Interviewer: What chemical problem does this site pose?

Designer: The target, an Aeromonas protein with a peptidase S24/S26A/S26B/S26C domain, exposes a strand amid both greasy and charged side chains. A binder must compensate for the water it strips from the polar groups there. All structures and outcomes here are computed, not measured.

Interviewer: The target sequence is: MNQPKGRYLNDLAAALGVSVDWLLTGKEEGSMGVSEPPLPGYRNVEPAVIPQGGRVPILSYVQAGNWREICEQATGFDGNVEYVTASVDIGPRGFGLWLRGNSMTPQFNEGDLVIVDPDEQPRPGDFVVAKNGSEEATFKKYRPRGIDENGQEVFELVPLNDDYPPMHSDRQHIEIIGVMVEHRIFRKR

The starting 89-residue minibinder is: SDFELKEKEINGEKFRYFDVETPPDIESYIERELNKRGFDYEIIAPNRPFKDKNGKELKPYILISIPPEYSDEKAEEIKEVIREVLREH

The two are predicted to dock like this:
Amino acid sequence: MNQPKGRYLNDLAAALGVSVDWLLTGKEEGSMGVSEPPLPGYRNVEPAVIPQGGRVPILSYVQAGNWREICEQATGFDGNVEYVTASVDIGPRGFGLWLRGNSMTPQFNEGDLVIVDPDEQPRPGDFVVAKNGSEEATFKKYRPRGIDENGQEVFELVPLNDDYPPMHSDRQHIEIIGVMVEHRIFRKR
Amino acid sequence: SDFELKEKEINGEKFRYFDVETPPDIESYIERELNKRGFDYEIIAPNRPFKDKNGKELKPYILISIPPEYSDEKAEEIKEVIREVLREH
């Protein structure tokens, strides 16, 4: 995978313990101190609230599909893993995923990166990483459809590409692994 | 919306970018137009808006970085592409 130069802004922000937004807009560094968490603020006046150390591993689709189990194990994570720093607030189980395939075109294209937070609750129209009976995760739009007689949420996972069928939670077991919190688009060569 | 090319030097490295308030889902149109013209770039689009210090949601924005070695003329071409997309959408 080819990594554009602009990507280093996230790595630099992580190394300094600040957000990318804070790096780009934070002329008034002394007003809050570098060692303090940034408060929510205006982009042009104060640093935005972006998590410190929001560095996340970029996973394969198989790793993403098993991420809950991997995080629950006491064993170390594979050290041969690419990392990215989120530009937004993200929980400790956050991960990145290089998109592949065409099911989410035209908005999401193969070679884009998404950053996913398993601790976020999906809202109508969010994009999620999910798993059914397959070993691999999938990336789709979340569409709630109400609640069944047992009080459980019924939903669809909807491809943005009309040539692909939706998945229905009332026709198969679907586990939502996390909610997309950031989308990154790189020049593809 | 109105935006400017910004530059920031961090640890001797130069970063050049546009910080653009956008309507939702505009980044794919910007991507297509920049690709068509052969420009290099990176777009960062947060899914949820940042909040100000009072907890009020800010308008959505994206960051569009460009190679720091691009000339000012090339940066202005990219700026105009972004403007054209914003005007059309």

The first round brings E to S at position 27 and R to L at position 48. Binder E27 rests on target I185, while binder R48 pairs with target E120 and D126, close to R123. Does the binder stick better?

Designer: Yes, predicted binding improves greatly, and this becomes the parent sequence. S27 grazes target I185, and L48 grazes target V88 and V181. Relieving repulsion from R123 may help, but the pose shifts, and such light contacts hardly explain the gain.

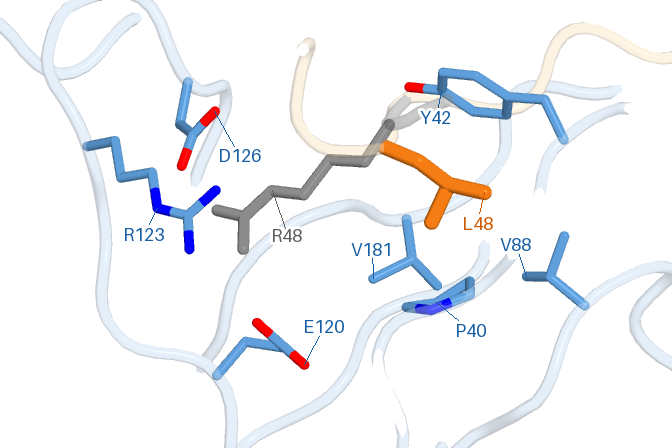
R to L at position 48 near target E120, R123 and V181, with the old side chain gray, the new orange and target residues blue. In every panel, a dashed line is a polar contact in that particular model; the text counts only contacts that most of the models share.

Interviewer: Take I to M at position 10, which touches target I50, and K to T at position 53, which has no steady partner. Would this variant be preferred?

Designer: No, neither it nor the parent sequence is predicted to bind better, so the parent stays. Neither new residue holds a contact, suggesting the one with I50 matters little.

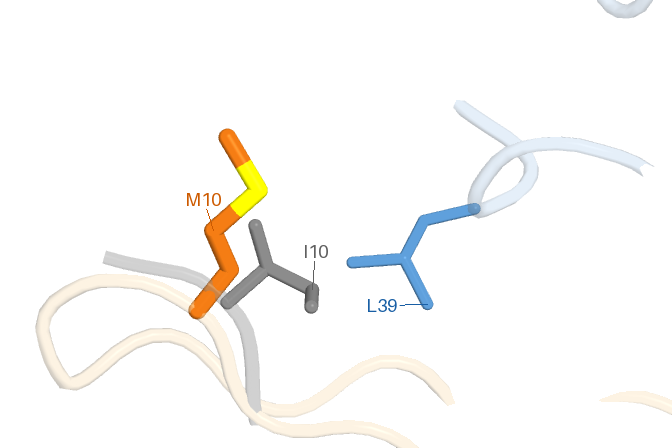
I to M at position 10 near target L39, with the old binder overlaid on the new pose.

Interviewer: Binder E31 touches target I185 and pairs with K188, near D112; binder F50 is unengaged. What follows from E to D at position 31 with F to V at position 50?

Designer: Improvement, as modelled, and both mutations carry forward. D31 keeps only the I185 contact in this pose, and V50 stays unengaged. The contacts leave the gain unexplained.

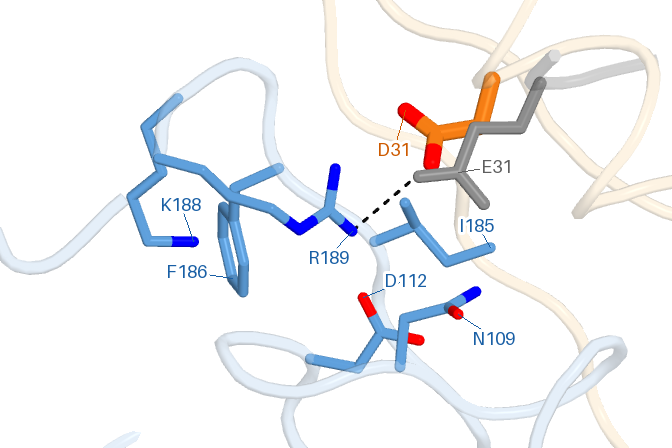
E to D at position 31 near target D112, I185 and K188.

Interviewer: Next come I to Y at position 10, D to H at 19, G to D at 38 and E to K at 84. Binder D19 pairs with target R43, G38 brushes target R187, and the other two are free. Improvement or liability?

Designer: A predicted improvement, so all four join the parent sequence. Y10 lies against target L16, D38 forms a salt bridge with target R187, and H19 and K84 have no lasting contacts. The new packing and charge pair plausibly outweigh the lost bridge.

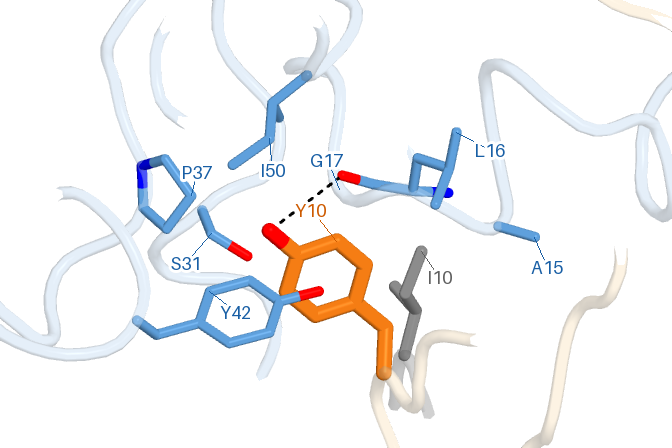
I to Y at position 10 near target A15 and L16, with the old binder overlaid on the new pose.

Interviewer: Binder K8 touches target Y42 and I50, and binder F15 touches target A15. Does K to R at position 8 with F to N at position 15 gain or lose affinity?

Designer: Neither; computed affinity is conserved, and the parent stays. R8 moves to target W22 and G26 and hydrogen-bonds to the T25 backbone, while N15 bonds to target L12's backbone. It looks like an even trade.

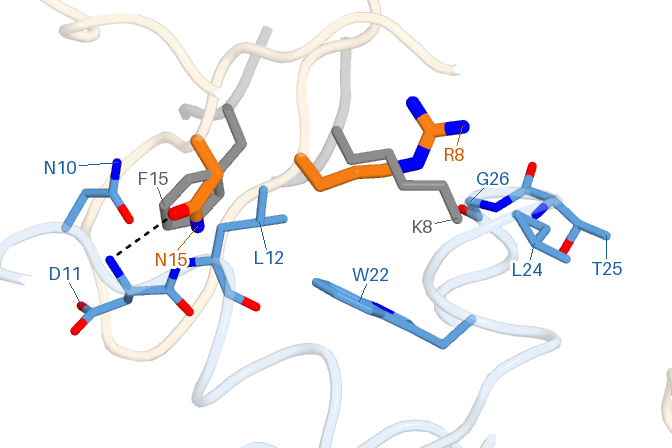
K to R at position 8 and F to N at position 15 near target L12, W22 and T25.

Interviewer: What happens with K to Y at position 8 and E to Y at position 42? Binder K8 sits as before, and E42 touches target D11 and F186 while pairing with R184.

Designer: Binding is expected to deteriorate. Binder Y8 meets target V18 and W22. Binder Y42 gains packing and hydrogen-bonds to target R184, but has no charge. Target R187 also swaps its bridges with binder D38 and D40 for one with D31, so weaker charge pairing is a likely cause.

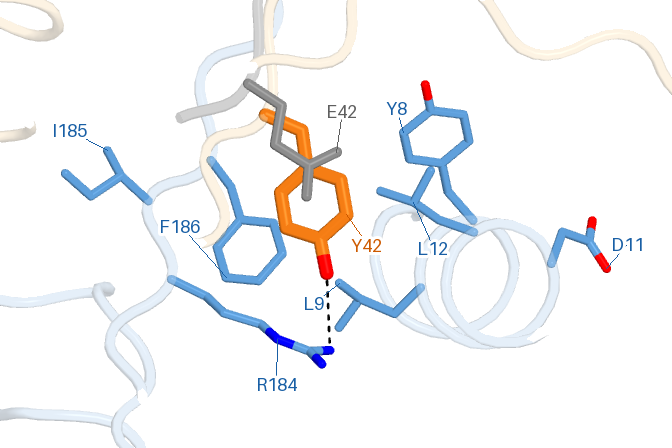
E to Y at position 42 near target L12, R184 and F186.

Interviewer: Does K to V at position 8 with A to T at position 45 make it stick better? Binder A45 nestles against target H183, their backbones hydrogen-bonded.

Designer: No, predicted binding worsens. V8 finds target K27. T45 keeps the backbone bond but loses the packing, and binder E42 and I44 lose their hold on target R184. A branched side chain may fit this strand pairing poorly.

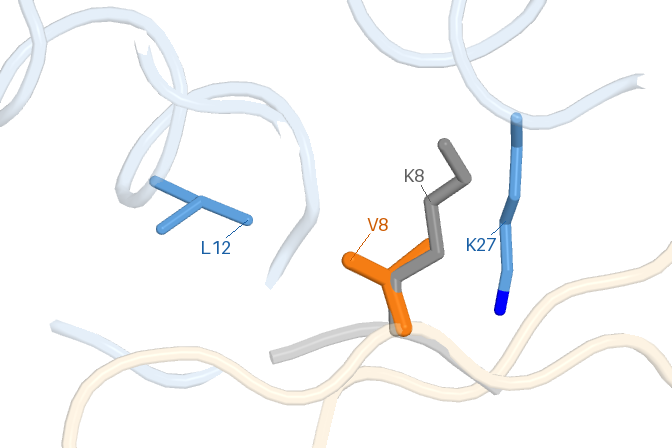
K to V at position 8 near target L12 and K27, with the old binder overlaid on the new pose.

Interviewer: Would Y to F at position 41 with E to N at position 42 be preferred? The old residues engage target R187 and R184, respectively.

Designer: No, the parent sequence is predicted to bind far better. F41 preserves its contacts, but N42 retains only target F186. The missing salt bridge is the likelier culprit, though the mutations come together.

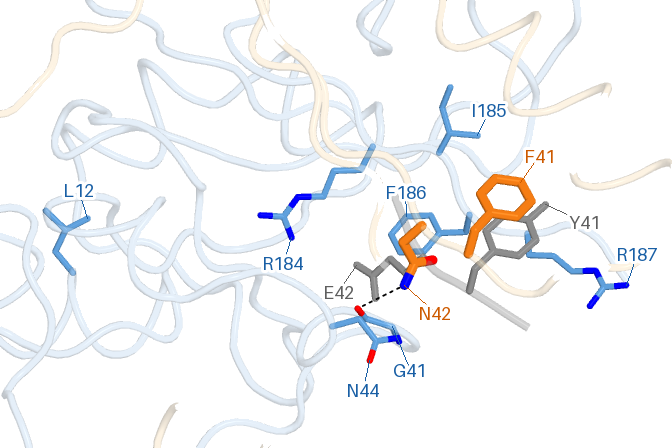
Y to F at position 41 and E to N at position 42 near target R184, F186 and R187.

Interviewer: Binder F39 bonds through its backbone to target R187, and P46 touches target V88. A verdict on F to Y at position 39 with P to L at position 46?

Designer: Decline, and a large one in the predictions. Y39 keeps its bond and L46 adds target E182, yet binder E42 loses its bridge to R184. Proline may help hold the strand in place.

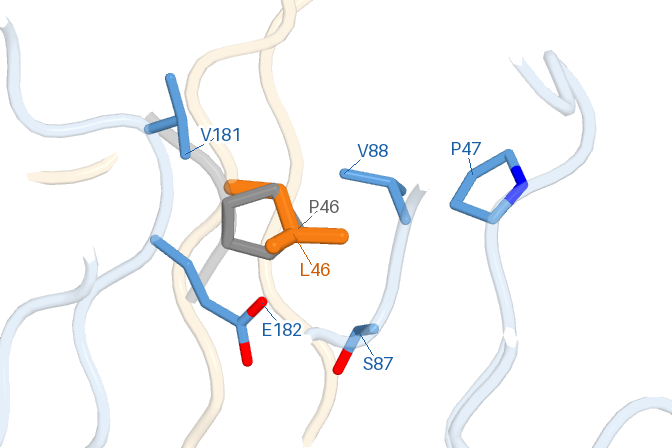
P to L at position 46 near target V88 and E182.

Interviewer: Binder D25 touches target Q107, and I43 lies against target I185. Is D to G at position 25 with I to L at position 43 a help or a liability?

Designer: A severe predicted liability. G25 loses contact, L43 keeps only its backbone bond to I185, and binder D38 and D40 let go of target R187. Glycine may loosen the binder's helix, and leucine's different branching may spoil the fit.

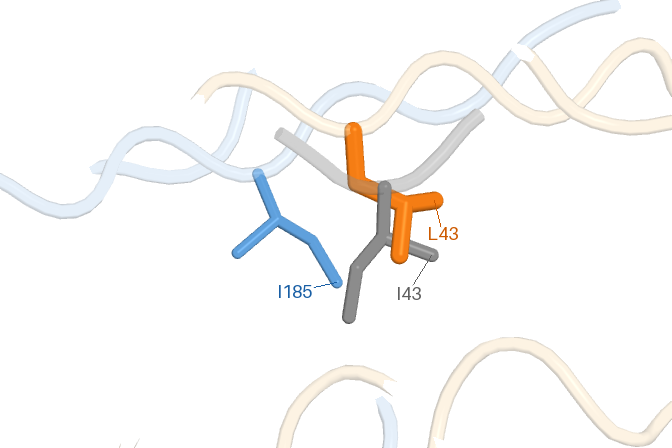
I to L at position 43 beside target I185.

Interviewer: Consider Y to I at position 10, S to P at 28, D to G at 38 and Y to F at 41. Binder Y10 touches target L16, S28 bonds to target P106's backbone, and the others engage target R187. Is affinity gained or lost?

Designer: Lost, by prediction. I10 only skims target P51, P28 touches P106 without the hydrogen bond, and G38 cannot form a salt bridge, while F41 holds its contacts. Any of these losses could contribute.

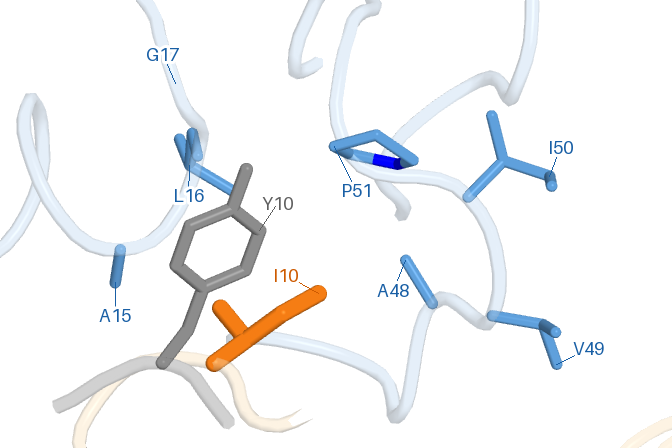
Y to I at position 10 near target L16 and P51.

Interviewer: What happens with D to I at position 25, S to R at 27, E to Y at 42 and K to R at 53? The first three meet target Q107, I185 and R184, respectively; the fourth is free.

Designer: Modelled binding deteriorates sharply. I25 keeps Q107, R27 hydrogen-bonds to target Q107 and H183, and R53 stays free. Binder Y42 touches only target F186, which again suggests that the acid matters.

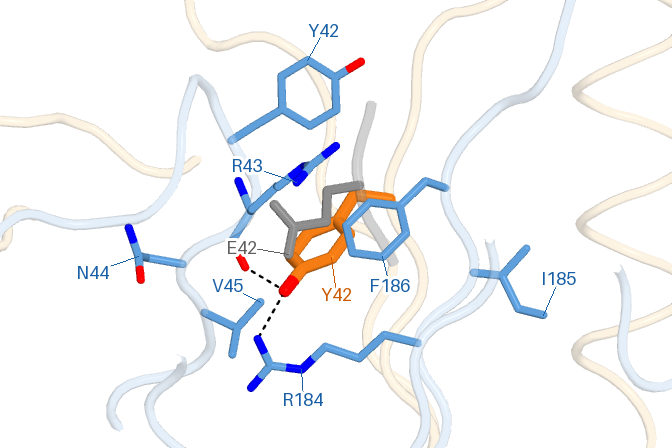
E to Y at position 42 near target R184 and F186.

Interviewer: Does H to E at position 19 with R to F at position 32 help it stick? Binder H19 has no steady partner, and R32 just reaches target P106.

Designer: No, computed binding is worse. Neither new residue engages the target, so the effect may be indirect: the pose shifts, and target R187 trades binder D38 and D40 for D31.

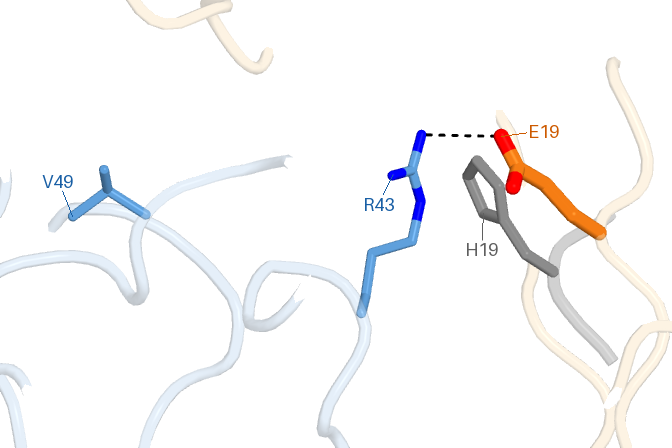
H to E at position 19 near target R43 and V49.

Interviewer: In the current parent sequence, binder D31 touches target I185 and pairs with K188, while binder N11 is free. Would N to R at position 11 with D to Y at position 31 be preferred?

Designer: No, the parent is expected to bind better. R11 grazes target E36, and Y31 hydrogen-bonds to target P106 and N109. That apparently fails to repay the lost bridges from binder positions 31, 40 and 42.

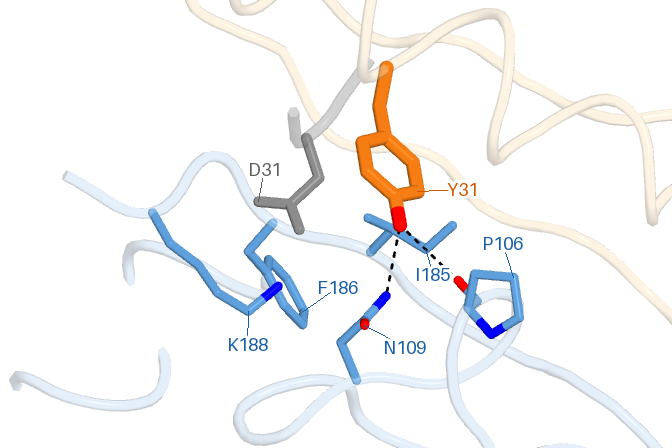
D to Y at position 31 near target P106, N109 and K188.

Interviewer: Binder I44 rests against target E182 and R184, and P49 brushes target R123. How would you sum up I to F at position 44 with P to Q at position 49?

Designer: A predicted decline. F44 keeps R184 but exchanges E182 for target V49, and Q49 hydrogen-bonds to R123. The contacts offer no clear cause, though losing proline may loosen the loop.

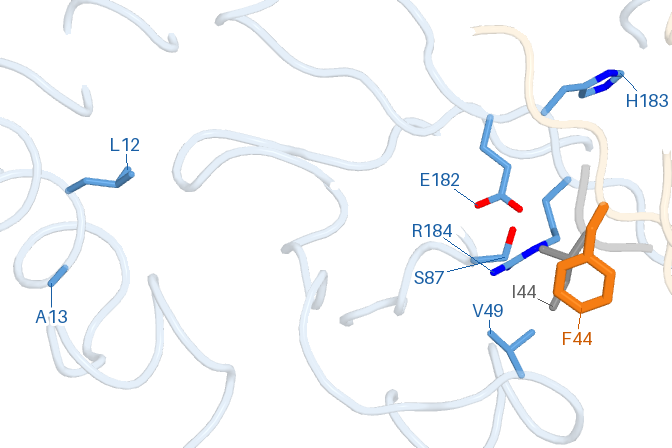
I to F at position 44 near target V49, E182 and R184.

Interviewer: Y to N at position 10 and D to K at position 31 replace the partners of target L16 and K188. Does this round help, or is it a liability?

Designer: It's a liability, as modelled. Binder N10 has no stable contact, and K31 pairs with target D112 instead. That seems too little to offset the losses, which include binder D40's bridge to target R187.

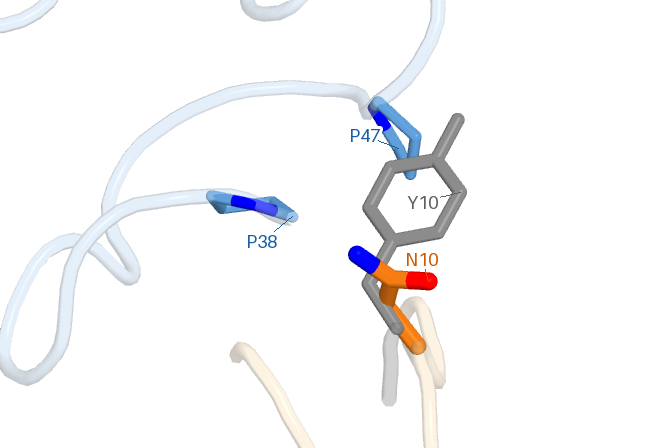
Y to N at position 10 near target P38 and P47, with the old binder overlaid on the new pose.

Interviewer: Take Y to N at position 10, D to A at 31, N to W at 35 and D to K at 52. Binder Y10 and D31 sit as before, N35 hydrogen-bonds to target R187, and D52 is free. Is affinity gained or lost?

Designer: Predicted affinity is lost. Binder N10 meets target W22 and L23, A31 only skims target I185, W35 lies on target R187 and bonds to K188's backbone, and K52 stays free. Losing D31's charge pair, along with packing by binder I43 and L48, may be responsible.

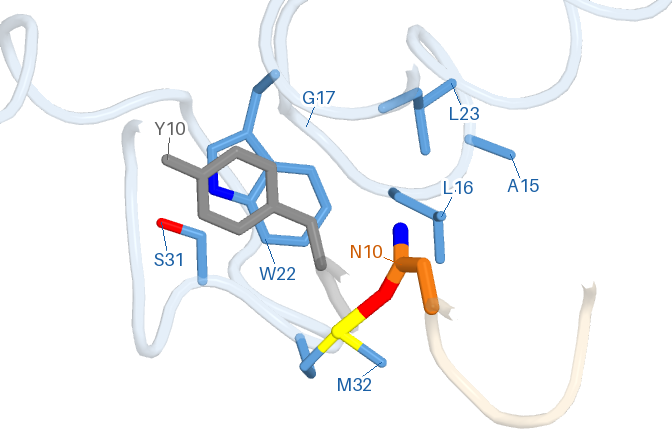
Y to N at position 10 near target L16, W22 and L23.

Interviewer: Which design is best overall?

Designer: The parent sequence from round four, carrying Y10, H19, S27, D31, D38, L48, V50 and K84. It is predicted to bind far better than the start, with a confidently modelled interface. Its sequence is: SDFELKEKEYNGEKFRYFHVETPPDISSYIDRELNKRDFDYEIIAPNLPVKDKNGKELKPYILISIPPEYSDEKAEEIKEVIRKVLREH

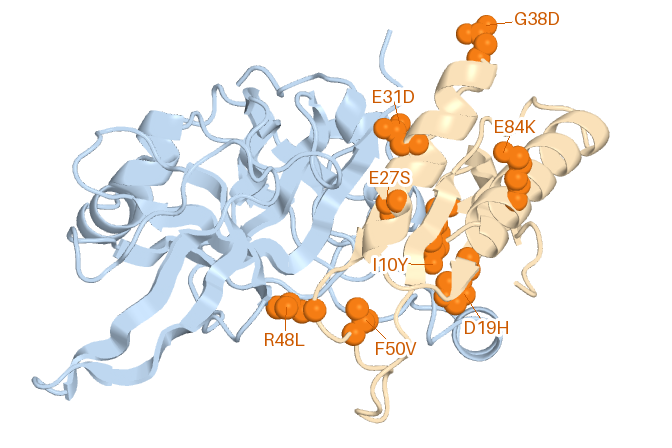
The whole final complex, with the target pale blue, the binder pale orange and side chains that differ from the start as orange spheres.

Interviewer: What does this target want from a binder?

Designer: The predictions favor a binder strand whose backbone, at positions 41, 43, 45 and 47, pairs with target R187, I185, H183 and V181. Along it they favor isoleucines at 43 and 44, a small alanine at 45, proline at 46 and a nonpolar leucine at 48. Acids should face the target's bases: D31 for K188, D38 and D40 for R187, and E42 for R184. At the edges, binder Y10 covers target L16 and binder S28 bonds to target P106.

The mutations all come in groups, so each preference is an inference. Still, the predictions argue against removing those acids or reshaping the strand's side chains, even in exchange for new contacts.